Student: The target is the DC-UbP/UBTD2 N-terminal domain-containing protein from Pentapetalae.

Target sequence: MGCAGSSQAKGDGSAKKIRKPKPWKHPQPITNSQLVQLREEFWDTAPHYGGRKEIWDALRAAAEADINLAQAIVDSAGVIIQNPDMTVCYDERGAKYELPKYVLSEPTNLIQEG

Starting nanobody sequence: QVQLVESGGGLVQAGGSLRLSCAASGRTSSIRRIGWFRQAPGKEREFVAAIQWIKGRTYYADSVKGRFTISRDNAKNTVYLQMNSLKPEDTAVYYCAAGDRFDGLYYYADSYDYWGQGTQVTVSS

This is the structural model for those sequences.
């Protein structure tokens, strides 16, 4: 227990600059085609398990955009960033959105096709 | 917190059919997909088929395409594997597996967190 019971405000909750995840390895080496397949399965299915469609749409758009556009999308949608790499986010109703690293960046062990 | 129970295995002649069932219980609302894997003695577990829990998209190993069909009863927490045109090479213990995360490909066993105890399928010549 590091803090007195009332001081869990770590500065204001104002959004910090988001960034891409740090370099990471997928548990198995995968090809780009497999990465696309994994991403499509995620975006197709994750909204059925919670959260709101408009927030999921914003998160997908941000995940697919360059970092400056991604920041604008997240800010305008009212997404609350928990992890700066966007792996954990919330909406204003408290719903949690977890994004796996593979929708946010490529793994270091991506197999080159061709 | 997901329990899986396989049933429907047995002895069948080549060319015959069997239908395996996988009944899921526990925190089934978190299931993302169900897979079937099989393991023959002395061999590594291999992927057979998988189905997305919600959307119902199906996937098959090349060795079973056109012969096996995976399906889900929408009203029940049960997944089926219909196995037709069985061959002696299909002899194995068949395992049902459930994944509750988006962190792996459907044909890798490591993508599944919960496993049944298996049901034996034996195909005689």
């Amino acid at each position: 227990m590091g803090c007195a019971g009332s001081s869990q405000a770590k500065g204001d909750g104002s959004a910090k600059k988001i960034r891409k995840p740090k370099p990471w390895k997928h548990p198995q080496p995968i090809t780009n085609s497999q990465l696309v397949q994994l991403r499509e399965e995620f975006w197709d299915t994750a909204p059925h398990y919670g959260g709101r469609k408009e927030i999921w749409d914003a998160l997908r758009a941000a995940a697919e955009a360059d970092i400056n556009l991604a920041q604008a999308i997240v800010d305008s949608a009212g997404v609350i960033i928990q992890n700066p790499d966007m792996t954990v986010c919330y909406d204003e109703r408290g719903a949690k959105y977890e994004l796996p690293k593979y929708v946010l960046s490529e793994p270091t062990n991506l197999i080159q096709e061709g | 917190q997901v329990q899986l129970v396989e049933s429907g295995g047995g002895l069948v002649q080549a060319g015959g059919s069997l239908r395996l069932s996988c009944a899921a219980s526990g925190r089934t609302s978190s299931i993302r997909r169900i897979g079937w894997f099989r393991q023959a003695p002395g061999k590594e577990r291999e992927f057979v088929a998988a189905i997305q829990w919600i959307k119902g998209r199906t996937y098959y190993a090349d060795s079973v395409k056109g012969r096996f069909t995976i399906s889900r009863d929408n009203a029940k927490n049960t997944v089926y594997l219909q196995m037709n045109s069985l061959k002696p090479e299909d002899t194995a213990v068949y395992y049902c597996a459930a994944g509750d995360r988006f962190d792996g490909l459907y044909y890798y066993a490591d993508s599944y967190d919960y496993w049944g105890q298996g049901t034996q399928v034996t195909v005689s010549s």

Tutor: Every structure and outcome here is a prediction, and none rests on a binding measurement.

Student: Numbering each chain sequentially, the first trial puts methionine in place of Phe102 and isoleucine in place of Leu105, both in the nanobody's CDR3 loop. Phe102 lies against target Thr45 and hydrogen-bonds through its backbone to target Tyr102; Leu105 rests on target Gln34 and Leu38. What happens?

Tutor: Predicted affinity falls. The variant has no reliable placement, so neither substitution can be singled out.

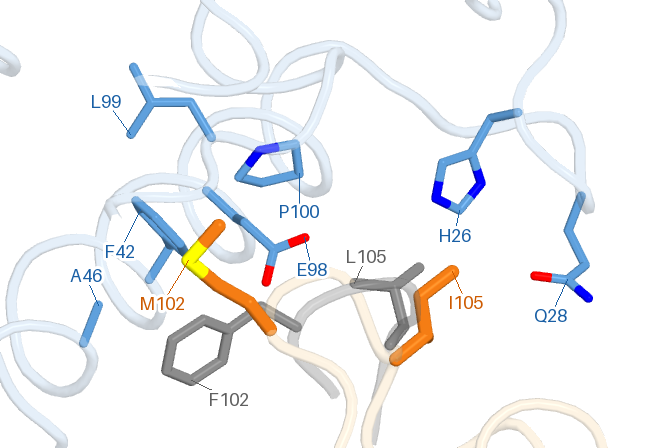
Methionine in place of Phe102 and isoleucine in place of Leu105, overlaid on the earlier pose, with old side chains gray, new ones orange and target residues, including Gln28, Phe42 and Leu99, blue. Throughout, dashed lines are the polar contacts of just the one model drawn; the description keeps to bonds found in a majority of the models.

Student: What about aspartate in place of Phe102, with phenylalanine in place of Tyr59, a CDR2 residue that grazes target Gln37 and Glu41?

Tutor: There is a large fall in predicted affinity, and the pose is uncertain. A negative charge may be unwelcome where a hydrophobic ring sat.

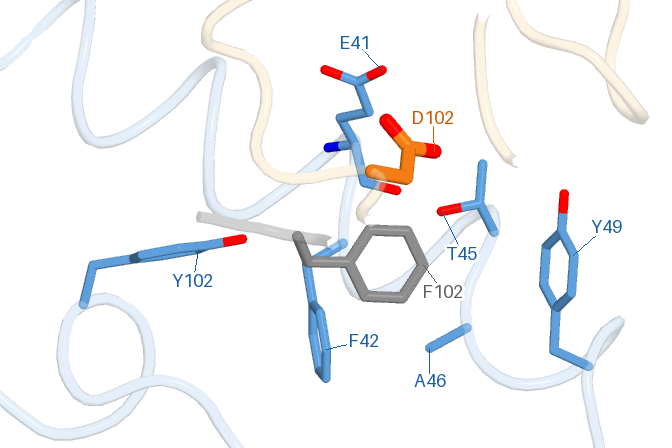
Aspartate in place of Phe102, overlaid on the earlier pose, near target Glu41, Phe42 and Thr45.

Student: And valine in place of Phe102, with tyrosine in place of Arg32, which leans on target Tyr49 from CDR1?

Tutor: Predicted affinity falls sharply, with no dependable pose. Both substitutions alter contacting residues, so either could be responsible.

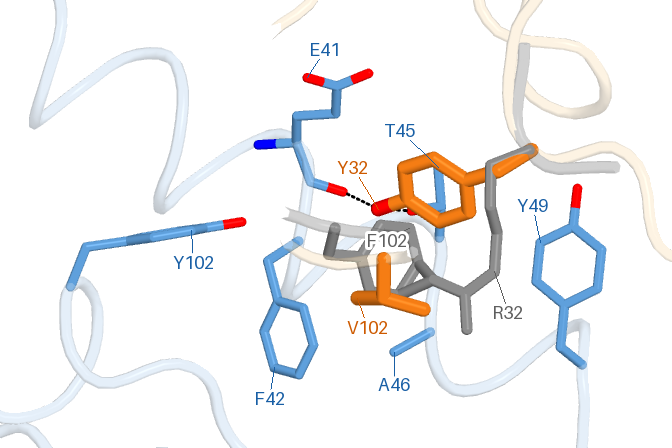
Valine in place of Phe102 and tyrosine in place of Arg32, with target Phe42, Thr45 and Tyr49.

Student: Next come valine in place of Asp103, which brushes target His26 and Tyr102, and leucine in place of Asp110, which brushes target Gln28.

Tutor: Predicted affinity is about the same, so the starting design remains the running best. Both new residues make only glancing contact, while binder Phe102 trades target Thr45 for Glu98 and Leu99. Neither aspartate seems essential here.

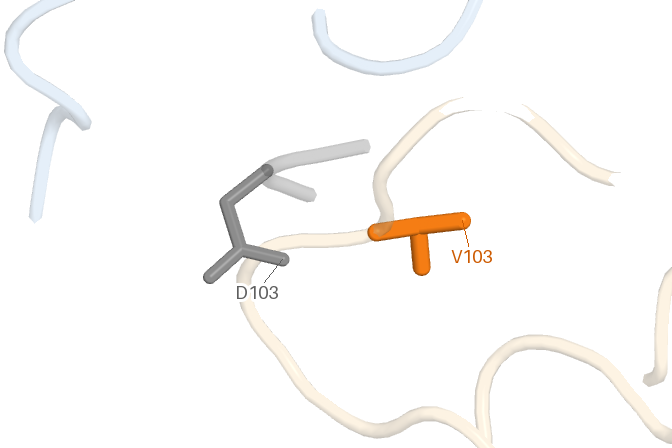
Valine in place of Asp103, with the old binder overlaid on the new pose and no target residue near enough to draw.

Student: How does serine in place of Tyr59 fare on its own, given that ring's light contact with target Gln37 and Glu41?

Tutor: It leaves predicted affinity essentially unchanged. The serine makes no lasting contact, suggesting that the ring contributes little in this design.

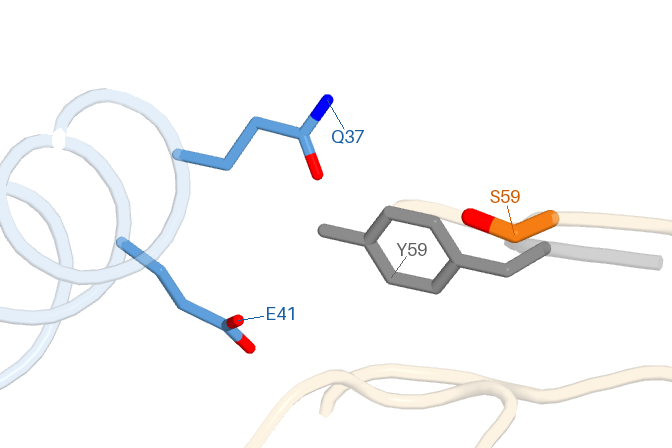
Serine in place of Tyr59, with target Gln37 and Glu41.

Student: Suppose proline goes in place of Phe102, the residue against target Thr45 and Tyr102.

Tutor: Predicted affinity holds level. The nanobody repositions, with proline skimming target Phe42, Glu98, Pro100 and Tyr102. Binder Arg57 takes over from Arg33 in a salt bridge to target Glu41, and binder Leu105 gains target His26 while losing Gln34. The rearrangement may make up for the missing ring.

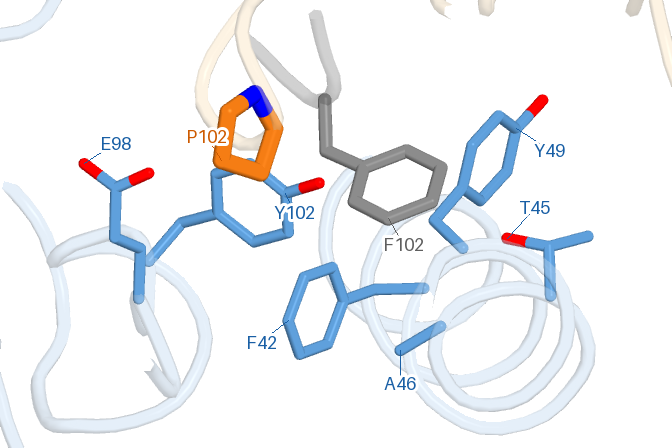
Proline in place of Phe102, with target Phe42, Glu98 and Tyr102.

Student: What about asparagine in place of Ser29, at the edge of target Tyr49, with phenylalanine in place of Tyr59, beside target Gln37 and Glu41?

Tutor: Predicted affinity hardly moves. Asn29 stays peripheral, Phe59 makes no persistent contact, and the binder loses its Arg33 salt bridge and contacts with target Gln34. Since Phe59 is tolerated here, aspartate at binder position 102 probably explains the earlier pair's fall.

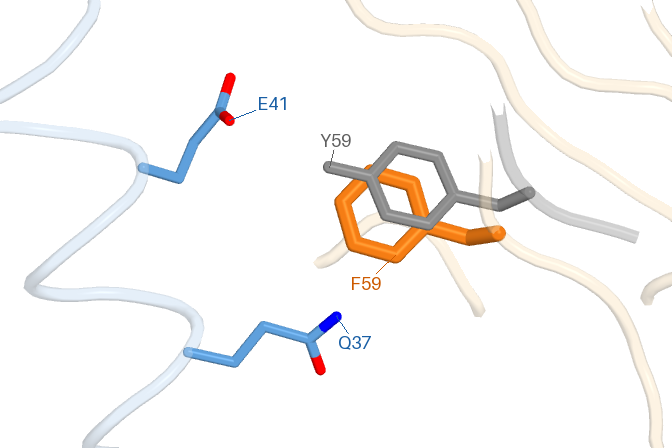
Phenylalanine in place of Tyr59, with target Gln37 and Glu41.

Student: Another trial has proline in place of Leu105, which covers target Gln34 and Leu38, and asparagine in place of Asp110, near target Gln28.

Tutor: Predicted affinity falls steeply, and no trustworthy pose emerges. Proline could restrict the loop while removing leucine's hydrophobic reach, though its effect is not isolated.

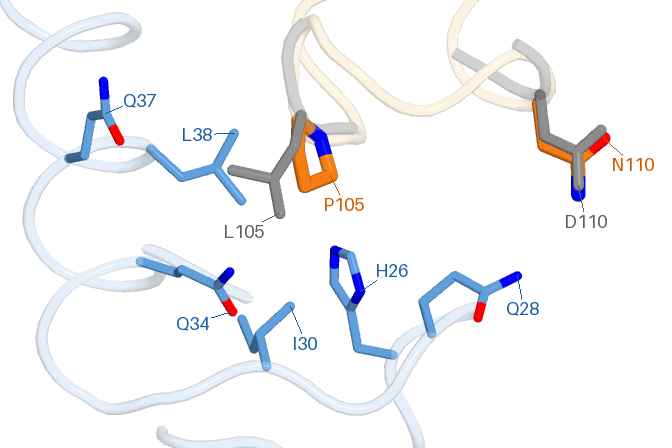
Proline in place of Leu105 and asparagine in place of Asp110, with target Gln28, Gln34 and Leu38.

Student: Then tyrosine in place of Lys55, which forms a salt bridge with target Asp44, and phenylalanine in place of Tyr108, which lies against target Gln28?

Tutor: The pair lowers predicted affinity and leaves the placement unclear. Tyrosine cannot supply lysine's positive charge, which is one plausible cause.

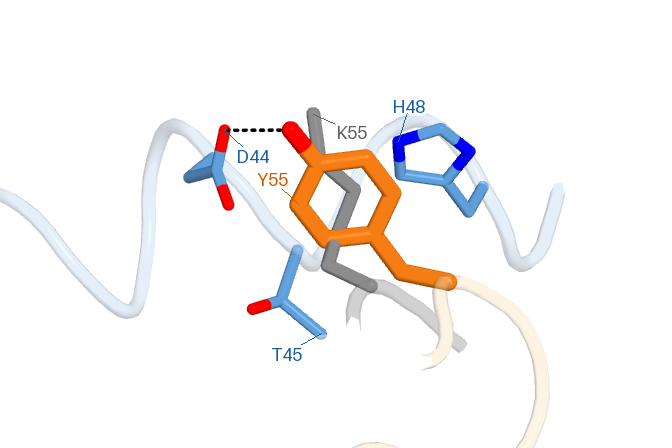
Tyrosine in place of Lys55, with target Asp44, Thr45 and His48.

Student: What does aspartate in place of Tyr107 do? That tyrosine hydrogen-bonds to target Gln34.

Tutor: Predicted affinity rises greatly, making this the running best. Asp107 only grazes target Gln28, but the nanobody settles differently. Binder Phe102 leaves target Thr45 and Tyr102 for Glu98, Leu99 and Pro100, and the Arg33 salt bridge disappears. The benefit probably comes from the new seating, since the aspartate itself touches so little.

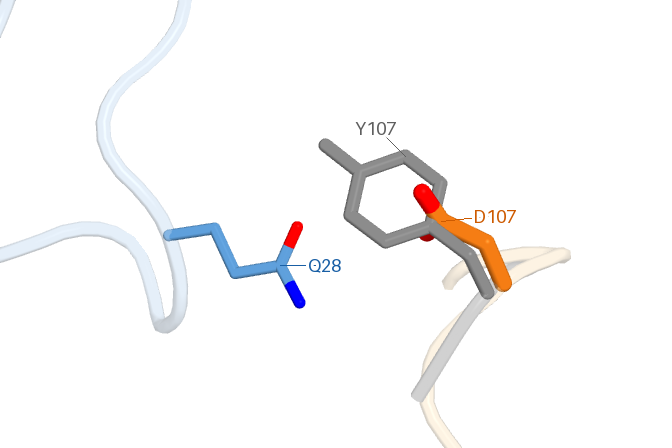
Aspartate in place of Tyr107, with the old binder overlaid on the new pose, near target Gln28.

Student: Keeping Asp107, what about leucine in place of Gly104, which has no lasting contact, and phenylalanine in place of Tyr108, now against target Pro27?

Tutor: Predicted affinity falls. Leu104 reaches target Pro27 and Phe108 moves to target Gln28, but the binder shifts, losing Phe102's contacts with target Glu98 and Leu99 and Tyr59's hydrogen bond to target Glu41. The loop may need glycine's flexibility or tyrosine's hydroxyl.

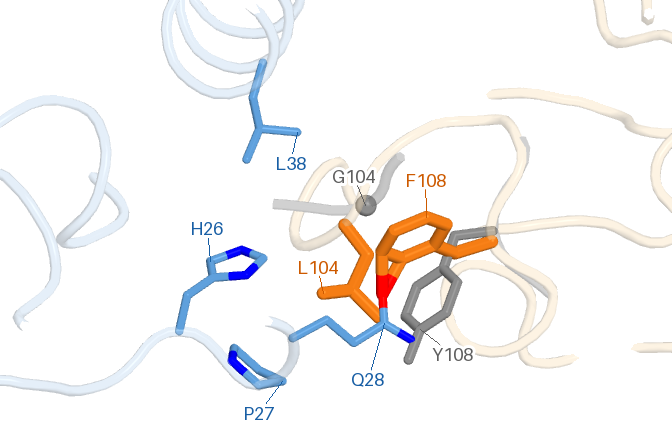
Leucine in place of Gly104 and phenylalanine in place of Tyr108, with the old binder overlaid on the new pose, near target Pro27 and Gln28.

Student: Next are aspartate in place of Gly99 and serine in place of Asp110. Neither old residue holds a contact in the running best.

Tutor: Predicted affinity rises, and both substitutions join the running best. Ser110 hydrogen-bonds to target Gln28, while Asp99 stays off the interface. Binder Phe102 moves to target Glu41 and regains its backbone bond to target Tyr102, and binder Asp103 gains one to target His26. A small hydroxyl seems to suit the glutamine's amide, although Asp99 could also help shape the loop.

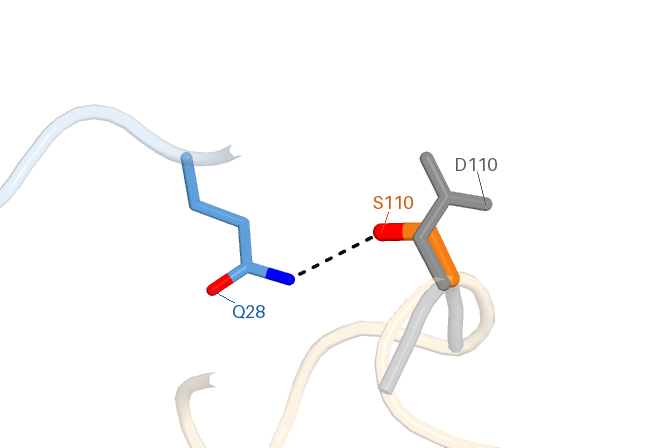
Serine in place of Asp110, with the old binder overlaid on the new pose, near target Gln28.

Student: What if those new bonding partners change, with tyrosine in place of Asp103, by target His26, and glycine in place of Ser110, by target Gln28?

Tutor: That brings a fall in predicted affinity. Tyr103 keeps the backbone bond and adds contact with target Pro27, but target Gln28 loses its bonds to binder position 110 and the Leu105 backbone. Those losses may outweigh the added ring.

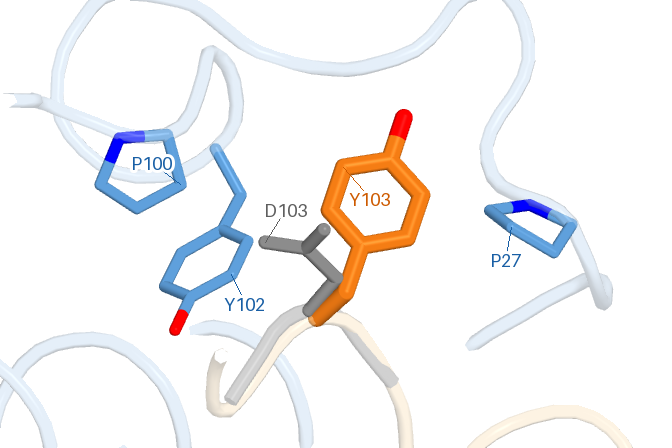
Tyrosine in place of Asp103, with target Pro27, Pro100 and Tyr102.

Student: Consider tryptophan in place of Phe102, now nestled against target Leu38, Glu41 and Phe42, and valine in place of Leu105, which touches target Gln28, Ile30 and Gln34.

Tutor: Predicted affinity falls a long way. Trp102 keeps target Phe42 but swings toward Thr45, Ala46 and Tyr49. Val105 reaches target Leu38 but loses Gln28, backbone bond included. Tryptophan may be too bulky for the original spot, or valine too short.

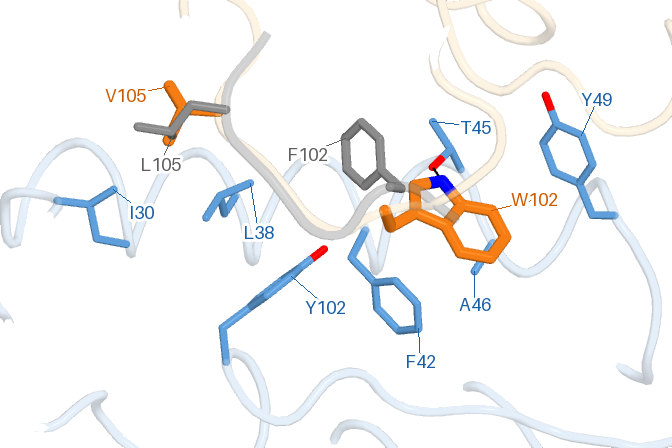
Tryptophan in place of Phe102 and valine in place of Leu105, with target Ile30, Leu38, Phe42 and Tyr49.

Student: And isoleucine in place of Arg32 alone, against target Tyr49?

Tutor: The fall in predicted affinity is large. Isoleucine still touches Tyr49, but binder Leu105 loses its backbone bond to target Gln28, and other contacts rearrange. Arginine's length and charge may suit this aromatic ring, which would also fit the earlier result with tyrosine at position 32.

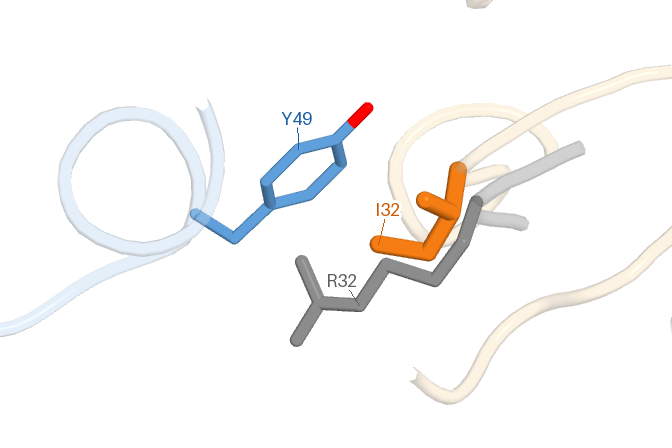
Isoleucine in place of Arg32, with target Tyr49.

Student: How about arginine in place of Lys55, which meets target Asp44 and His48, with tryptophan in place of Ser110, bonded to target Gln28?

Tutor: Predicted affinity falls heavily. Arg55 keeps the salt bridge, and Trp110 bonds to target Gln28 while covering Pro27. However, binder Leu105 and Ser111 lose their hydrogen bonds to that glutamine. The large ring may crowd its neighbours, though arginine cannot be cleared.

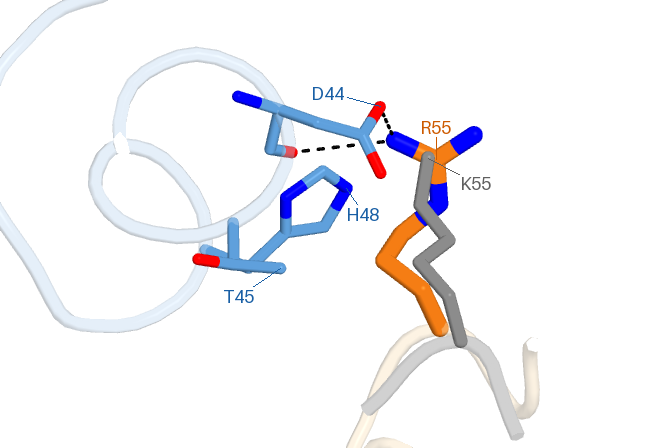
Arginine in place of Lys55, with target Asp44, Thr45 and His48.

Student: What about leucine in place of Ile31, whose backbone hydrogen-bonds to target Tyr49?

Tutor: Predicted affinity falls markedly. The bond survives, and binder Gln52 merely moves from target Thr45 to Glu41, so the contacts do not explain it. Isoleucine's branching might support the shape of CDR1.

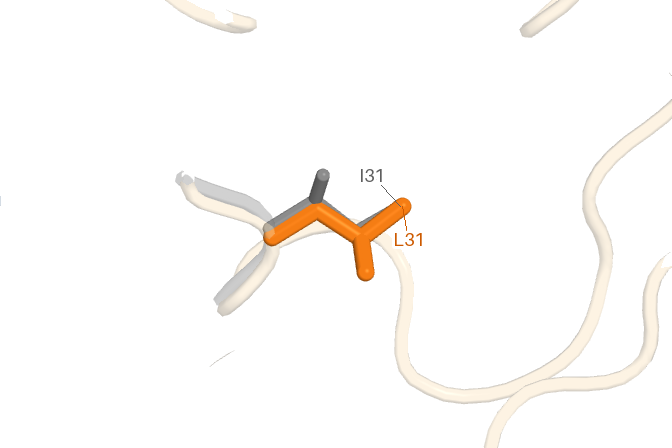
Leucine in place of Ile31, with no target residue near enough to draw.

Student: Next are tyrosine in place of Phe102, against target Leu38, Glu41 and Phe42, and asparagine in place of Asp103, bonded to target His26.

Tutor: Together they lower predicted affinity. Both backbone bonds persist, but the new tyrosine loses the phenylalanine's side-chain packing. Its hydroxyl may fit poorly in this largely hydrophobic spot, though asparagine could contribute.

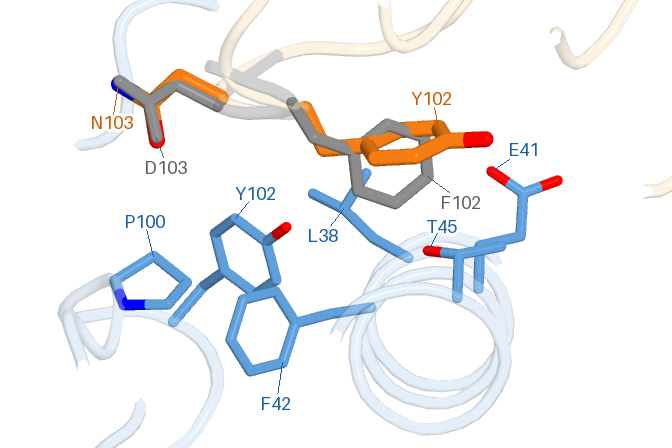
Tyrosine in place of Phe102 and asparagine in place of Asp103, with target Leu38, Glu41, Phe42 and Tyr102.

Student: And leucine in place of Phe102, at that same spot, with lysine in place of Arg101, which has no lasting contact?

Tutor: Predicted affinity rises, and this becomes the running best. Leu102 preserves the packing and the backbone bond, while Lys101 stays off the target. At target Glu41, binder Arg33 regains its salt bridge and Gln52 makes contact, as Tyr59's hydrogen bond goes. Leucine may fit more comfortably, but the two substitutions share the credit.

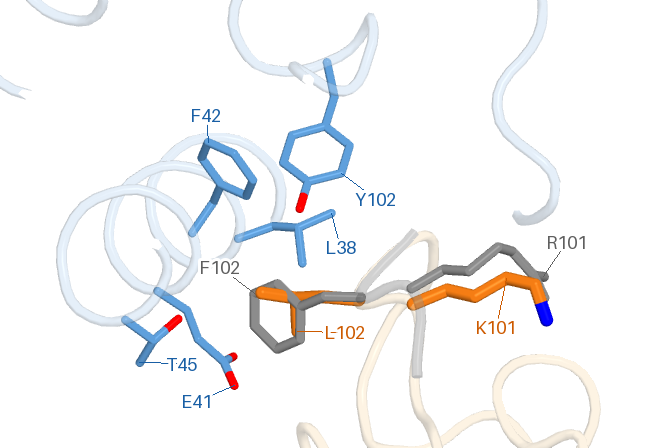
Leucine in place of Phe102 and lysine in place of Arg101, with target Leu38, Glu41 and Phe42.

Student: Which design is best overall?

Tutor: That one, carrying Asp99, Lys101, Leu102, Asp107 and Ser110. Its predicted affinity is far above the start's, and its interface is modelled with confidence.

Final sequence: QVQLVESGGGLVQAGGSLRLSCAASGRTSSIRRIGWFRQAPGKEREFVAAIQWIKGRTYYADSVKGRFTISRDNAKNTVYLQMNSLKPEDTAVYYCAADDKLDGLYDYASSYDYWGQGTQVTVSS

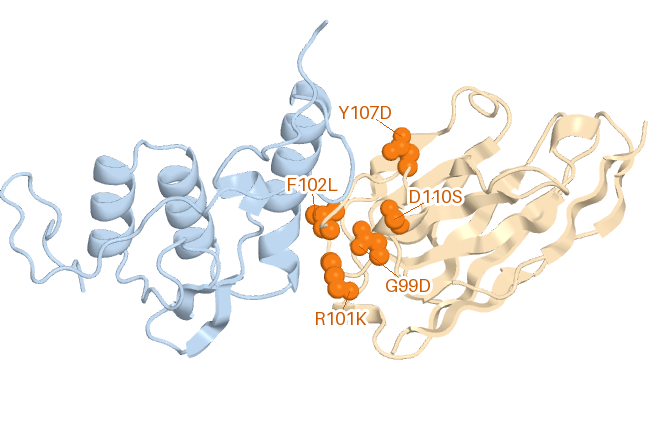
The whole final complex, with the target pale blue, the binder pale orange and side chains that differ from the start as orange spheres.

Student: So what does this target want from a binder?

Tutor: The predictions favor a moderately sized hydrophobic side chain at binder position 102, against target Leu38, Glu41 and Phe42, and leucine at 105, against target Gln28, Ile30 and Gln34. Target Gln28 takes hydrogen bonds from binder Ser110, Ser111 and the Leu105 backbone, while the backbone at 102 and 103 bonds to target Tyr102 and His26. At binder position 107, aspartate is preferred to tyrosine.

Elsewhere, they favor keeping binder Ile31, Arg32 and Ile54 around target Tyr49, and Lys55 opposite target Asp44. Binder Arg33 pairs with target Glu41, though that bridge comes and goes without tracking the outcome.

They argue against leucine at binder position 31 and isoleucine at 32. Less certainly, since these came in pairs, avoid a negative charge or larger rings at 102, replacing Leu105, and glycine or tryptophan at 110. New contacts seem to help little when they cost the hydrogen bonds around target Gln28.